# Shaping a minibinder for a peptidase C39-like domain

A tryptophan on one of the target's helices marks this site, and several side chains from the starting binder's first helix gather around it. The target is a peptidase C39-like domain-containing protein from Burkholderiaceae, possibly a single domain of it, and the design is a 71-residue minibinder. All structures and binding effects here are computed rather than measured.

Target sequence: MLIRKFHPALRLGQQPVVSTTGNPLFSRQGHWDGGSTLHCVAMALALLGKLTDPVYLPYHGCGPEQNFWDDAWPHYLNGMTLPELASFIAELNLGVRPSTCTASGQDLLRFVQRELDAGWPVIIGWQQRHLVKWRAALVVGIEGRQSSRVFDTQALLLIDPAGNEPGLAGFNARLARHNDTQFRYQSPSTSRGVKLLCGVSIRNVVSANVDA

Starting binder: DELMLVLVTVKMIAKYHVKALKNTSDKKVRRKHRKNLRFLRKALKELEKDAGPEHLQVIKEIREVLAEGDN

Predicted structure:
């Protein structure tokens, strides 16, 4: 039987919302692929409660949303490499740290599942075969088959900031596994083979001994 | 309004690059900022083709920001 597991801070409905605030999660990028990682970070921070509203962030007049986008605009047109994305997340001063995985196949899927199970949102990166630049989307869930104690992940459920607004399903794209190393990006309008490159989770930094 | 979101994004990115030009003298760094501003100027021309009356003020604001970058 095919089962879907969503990030615990996500609430489904007519659109996906952050469960604690009820605010929409989807942060739509403009026409430029370079912005995709930034919108993914905004959505991830909203799931962690570090941003209240990841939608329409350029309109906010003050507070953490404005501070985030002030740090983000320098990267919007050109995008970021994986090391640059990790540094960007680490330098936000929002009590978060990145965790990265550049393994492929099953190791990357295990990373994604482990981080989501712990409550850490994950940004997944992939490359289309003939393109140099990589793309990013937020992993909001996993889909797979449960047999006894084994969950066999068959797809990552995505909110892709370049895609259409997600509706009742809670995602607007899938990264479907064909085999251990081959994946297809699937949306209502397209299906194409891709190479998974990396995963980046965003974790809360826990202050040791705060209450000790 | 999707077009309004894109136009506001263009404005904010343009503001960043204009500010960066005012704060650096390194010729390589300035050339990168000017390249991005030229790209935004071309993008604005395409976006204007779809603009309605509600978009005219933000388009004017973008043009003013871009003009500051010509110095």

That tryptophan is the target's Trp73, and its neighbors at the site include Pro74, Tyr76, Leu77 and the loop residues Arg28, Trp32 and Pro58. All mutations are in the binder. Each variant is compared with the parent sequence, meaning the best design up to that point.

## Helix 1 against the target's Trp73

I13Y replaces the binder's Ile13, which nestles against the target's Trp73, Tyr76 and Leu77. Predicted affinity decreases. The variant cannot be placed reliably on the target, but a phenol ring may be too large for a space that suits a branched aliphatic side chain.

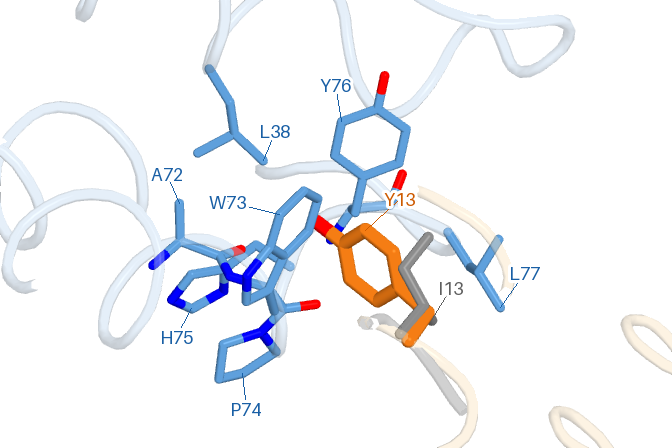
I13Y is overlaid on the parent pose, with the old side chain gray, the new one orange and target residues, including Trp73, Tyr76 and Leu77, blue. These views use one predicted model apiece and draw its polar contacts as dashes; the text goes by what most predictions agree on, which may be fewer bonds.

T9F/F39W changes both Thr9, which touches the target's Trp73 and Tyr76, and Phe39 on binder helix 2, which meets the target's Trp32 and Leu77. The pair is predicted to be harmful. No dependable pose emerges, and the added bulk at either position could be responsible.

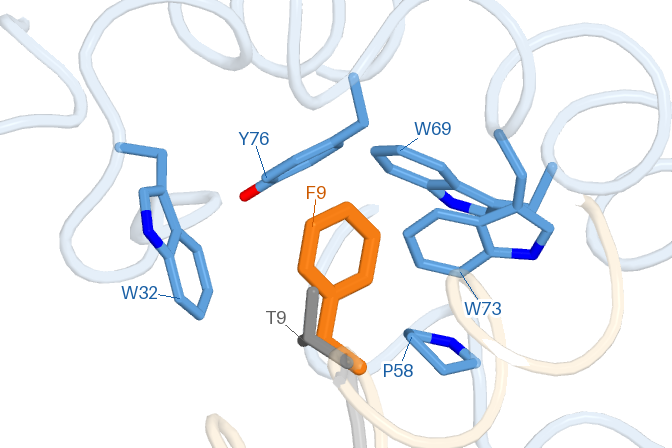
T9F is overlaid on the parent pose near target Trp32, Trp73 and Tyr76.

I13F puts a ring without a hydroxyl where the binder's Ile13 meets the target's Trp73, Tyr76 and Leu77. This variant is expected to be a weaker binder. Its placement is uncertain, though together with I13Y it suggests that ring size or shape matters more than the hydroxyl.

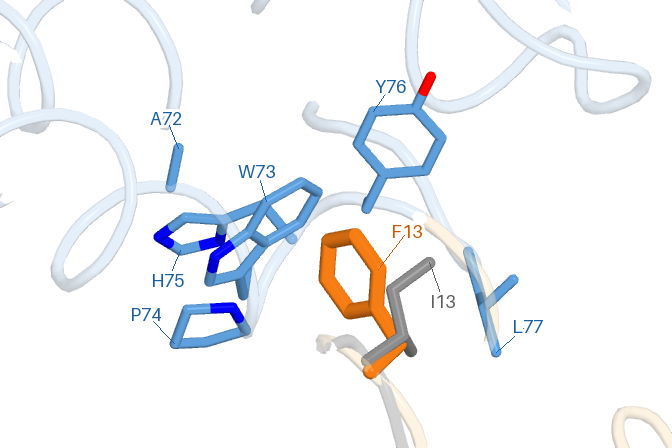
I13F is superimposed on the parent pose beside target Trp73, Tyr76 and Leu77.

M12K introduces a charge at the binder's Met12, which lies against the target's Trp73. The predicted effect is negative. Lysine's contacts are unresolved, but its ammonium group may be costly to shield from water where a thioether sits comfortably.

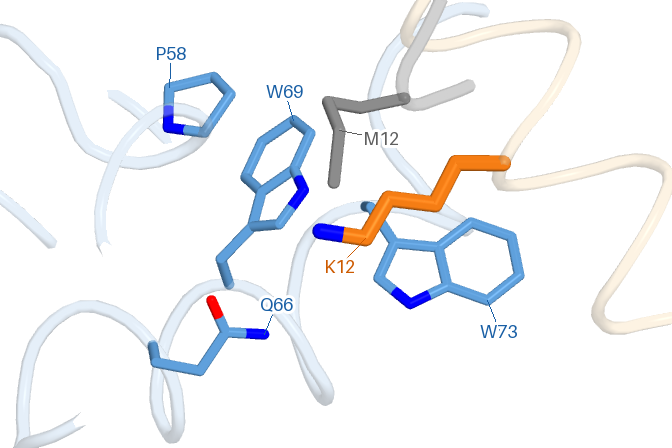
M12K is shown with target Pro58, Trp69 and Trp73.

Y16F removes the hydroxyl from the binder's Tyr16, which rests on the target's Pro74. The mutation is predicted to impair binding. The ring alone apparently does not suffice, although without a reliable pose the hydroxyl's role is unexplained.

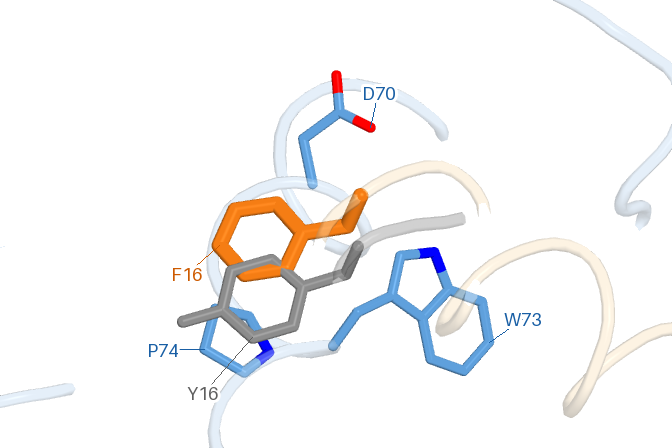
Y16F appears beside target Asp70, Trp73 and Pro74.

## Both helices, from the target's Leu77 to its loops

N36D turns an amide into a carboxylate at the binder's Asn36, a helix 2 contact of the target's Leu77. Predicted affinity falls. The bound arrangement is unclear, but a charge pressed against leucine would plausibly lose water without gaining a partner.

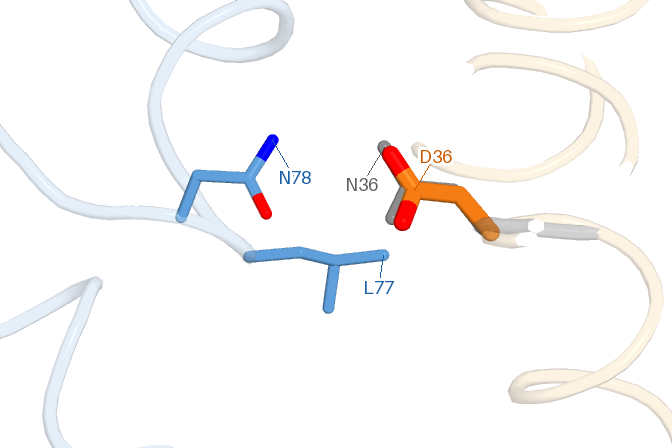
N36D is overlaid on the parent pose next to target Leu77 and Asn78.

V8W/L40W enlarges the binder's Val8, which touches the target's Pro58 and Tyr59, and the binder's Leu40, which touches the target's Leu77. A weaker binder is expected. The complex is not modelled with confidence, and either indole could be crowding the interface.

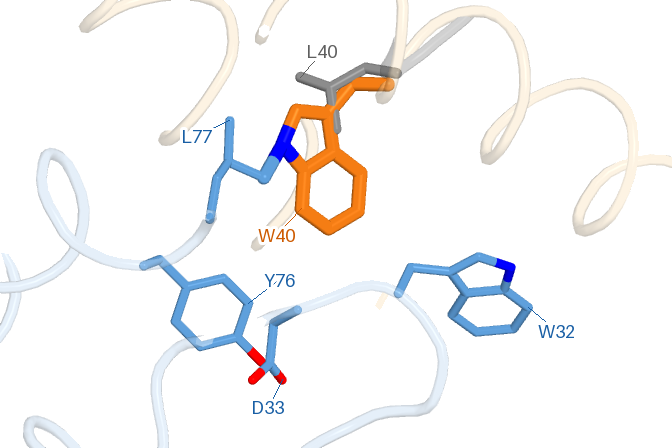
L40W is shown with target Trp32, Tyr76 and Leu77.

V6I/I13F lengthens the binder's Val6, next to the target's Trp32, and again substitutes the isoleucine facing the target's Trp73, Tyr76 and Leu77. The combination is predicted to be harmful. There is no trustworthy pose, and since I13F alone is unfavorable, the effect of V6I remains unknown.

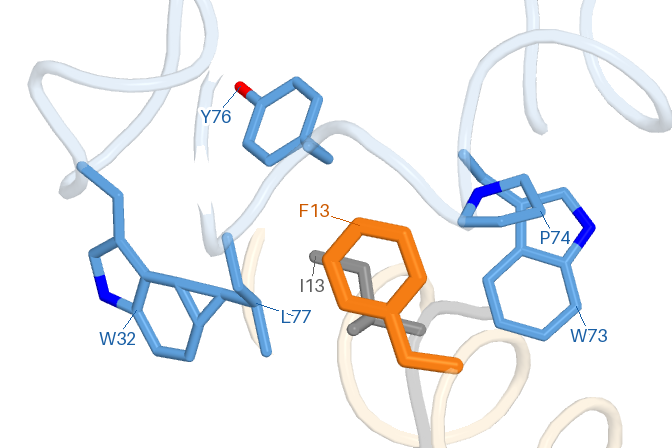
I13F appears among target Trp32, Trp73, Tyr76 and Leu77.

T9R/M12Q alters the binder's Thr9 and Met12, which both contact the target's Trp73, with the threonine also reaching the target's Tyr76. Together they are predicted to impair binding. Their contacts cannot be assigned. Losing methionine's nonpolar surface is one possible cause, but this variant does not separate the mutations.

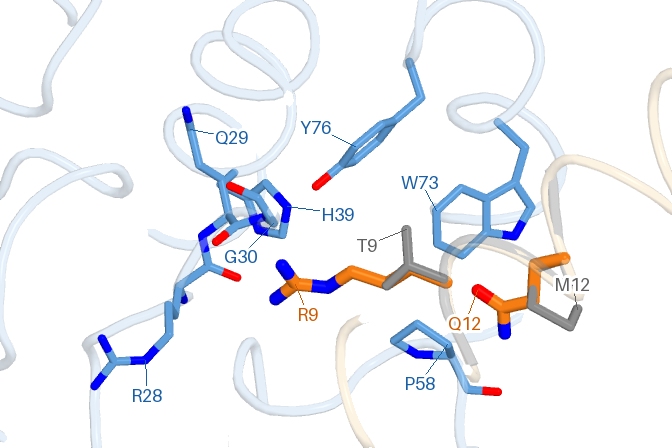
T9R/M12Q is superimposed on the parent pose near target Arg28, Pro58, Trp73 and Tyr76.

Y16T/L40A shortens the binder side chains that lean on the target's Pro74 and Leu77, respectively. The predicted effect is negative. Lost hydrophobic contact at either place is a reasonable guess, with no firm structure to support it.

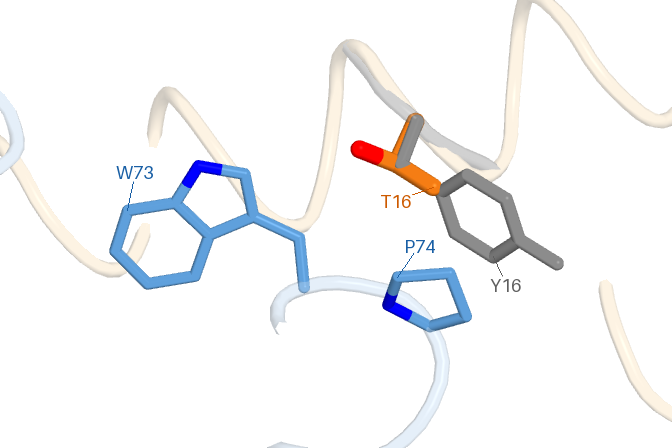
Y16T is overlaid on the parent pose beside target Trp73 and Pro74.

## Between the target's tryptophans

V6Q puts a longer, polar side chain in place of the binder's Val6, which sits against the target's Trp32. Predicted affinity increases, and this variant becomes the parent sequence. The glutamine only grazes the target's Arg28, Gln29, Gly30 and Trp32. An amide may suit this partly polar loop better than valine does, but such light contact explains little.

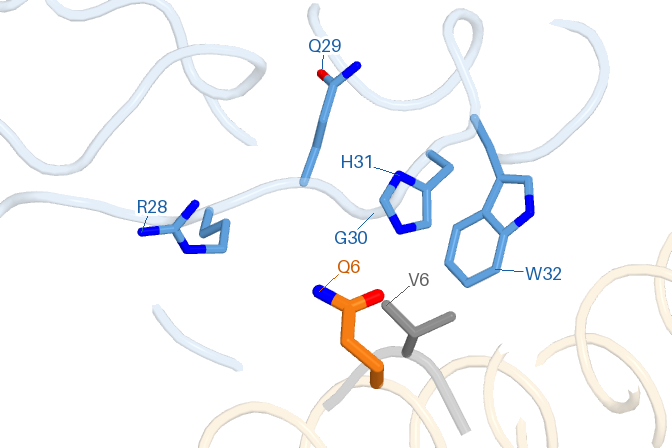
V6Q is shown along the target loop from Arg28 to Trp32.

I13F, now alongside the binder's Gln6, replaces the isoleucine lodged against the target's Trp73, Tyr76 and Leu77. The variant is expected to be a far weaker binder. It has no reliable placement, and the repeated result suggests that this space accommodates aromatic rings poorly.

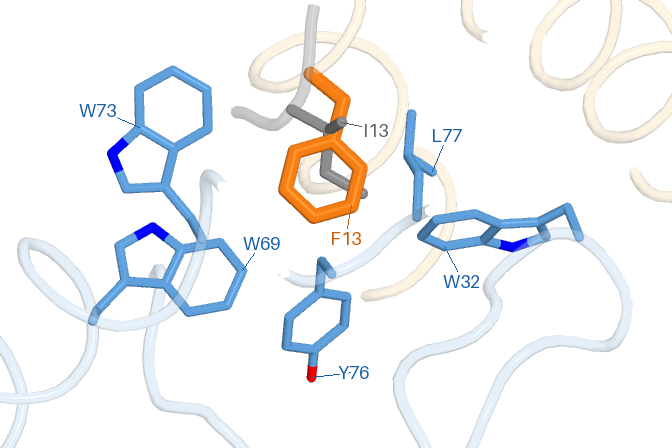
I13F is drawn with target Trp32, Trp73, Tyr76 and Leu77.

M12R exchanges the binder's methionine on the target's Trp73 for arginine. It is predicted to be harmful. The arginine keeps that contact and forms a hydrogen bond to the backbone of the target's Pro58, but the binder shifts position. Taken with M12K, this suggests that an uncharged, nonpolar side chain fits better here, even when a charged one finds a hydrogen bond.

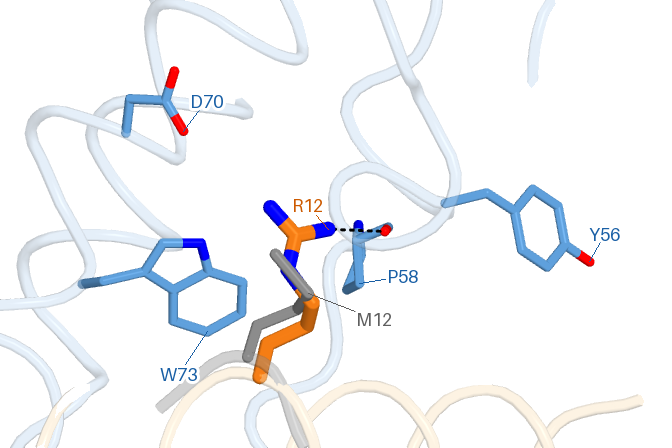
M12R appears with target Tyr56, Pro58, Asp70 and Trp73.

F39Y/L40I changes neighbors on binder helix 2, where the phenylalanine touches the target's Trp32 and both residues touch its Leu77. The pair is predicted to be harmless but no improvement, so it is not carried forward. The tyrosine makes no consistent target contact, the new isoleucine stays on the target's Leu77, and the binder's Ile13 gains contact with the target's Trp32. These losses and gains may cancel.

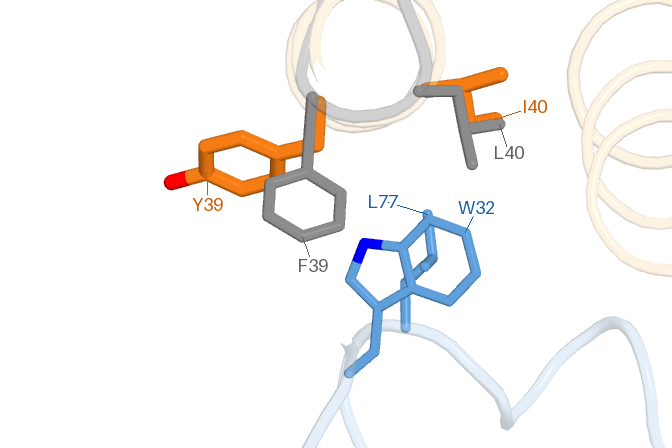
F39Y/L40I is shown beside target Trp32 and Leu77.

## Along the target's Trp32 loop

T9R, with Gln6 and Met12 in place on the binder, replaces a threonine that in this parent touches the target's Trp32, Trp73 and Tyr76. Predicted affinity increases greatly, and the mutation joins V6Q in the parent sequence. The new arginine lies against the target's Trp73 and hydrogen-bonds to the backbone of its Arg28, while the binder's Glu2 loses its packing and salt bridge with that same Arg28.

Arginine's length probably lets it cover the indole and still reach the loop. The predicted loss with T9R/M12Q may therefore reflect M12Q, although that variant also has valine at position 6.

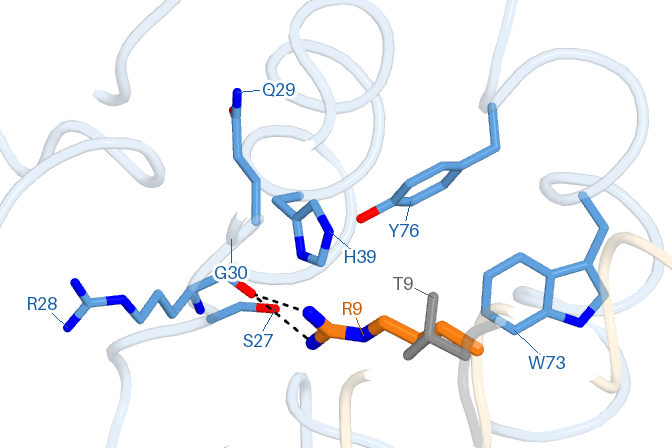
T9R is drawn with target Arg28, Gln29, Trp73 and Tyr76.

Q6D/F39R replaces the binder's Gln6, now hydrogen-bonded to the target's Trp32, and the binder's Phe39, which contacts the target's Trp32 and Leu77. The pair is predicted to improve binding, and both mutations are kept. The aspartate forms a salt bridge with the target's Arg28, and the new arginine rests on the target's Leu77 while hydrogen-bonding to its backbone.

The binder's Glu2 also regains its packing and salt bridge with the target's Arg28, which now lies close to the like charge of the binder's Arg9. The acidic side chains may offset that repulsion, but neither mutation can be credited alone.

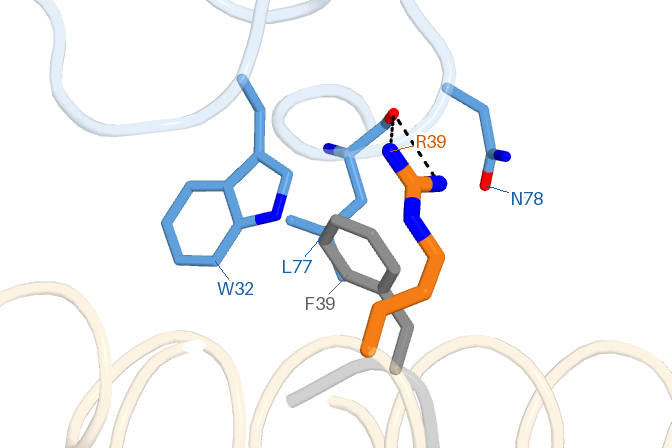
F39R is shown with target Trp32, Leu77 and Asn78.

## The whole interface

The best design overall carries V6D/T9R/F39R relative to the start and is expected to be a far stronger binder, with a confidently modelled interface.

Final binder: DELMLDLVRVKMIAKYHVKALKNTSDKKVRRKHRKNLRRLRKALKELEKDAGPEHLQVIKEIREVLAEGDN

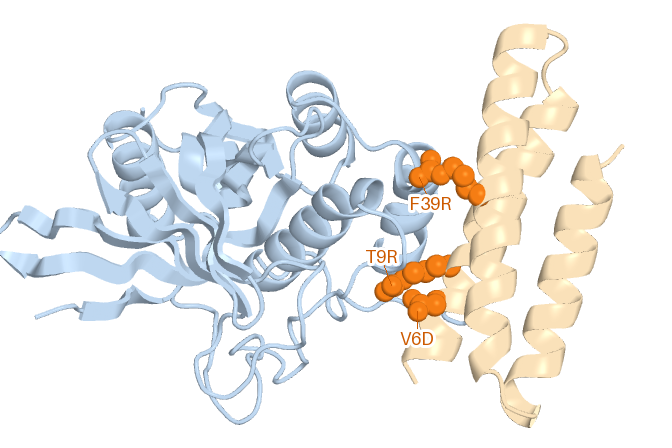
The final complex has the target in pale blue, the binder in pale orange and the side chains changed by V6D/T9R/F39R as orange spheres.

The predictions favor a hydrophobic center with polar anchors around it. On binder helix 1, keep the flexible, nonpolar Met12 against the target's Pro58 and Trp73, the aliphatic Ile13 against the target's Trp73, Tyr76 and Leu77, and tyrosine at position 16 over the target's Pro74. On helix 2, the neutral Asn36 touches the target's Leu77 and hydrogen-bonds to its Asn78, while a medium aliphatic residue at position 40 suits the target's Trp32 and Leu77.

Around that center, the clearest predicted gain comes from arginine at binder position 9, spanning the target's Trp73 and the backbone of its Arg28. Position 6 favors a polar residue, with aspartate supported only in combination with arginine at 39. The predictions argue against aromatic rings at 13, positive charge at 12, phenylalanine at 16 and aspartate at 36. Added aromatic bulk at 8, 9, 39 and 40, and smaller side chains at 16 and 40, also look unfavorable, though that evidence comes only from paired mutations.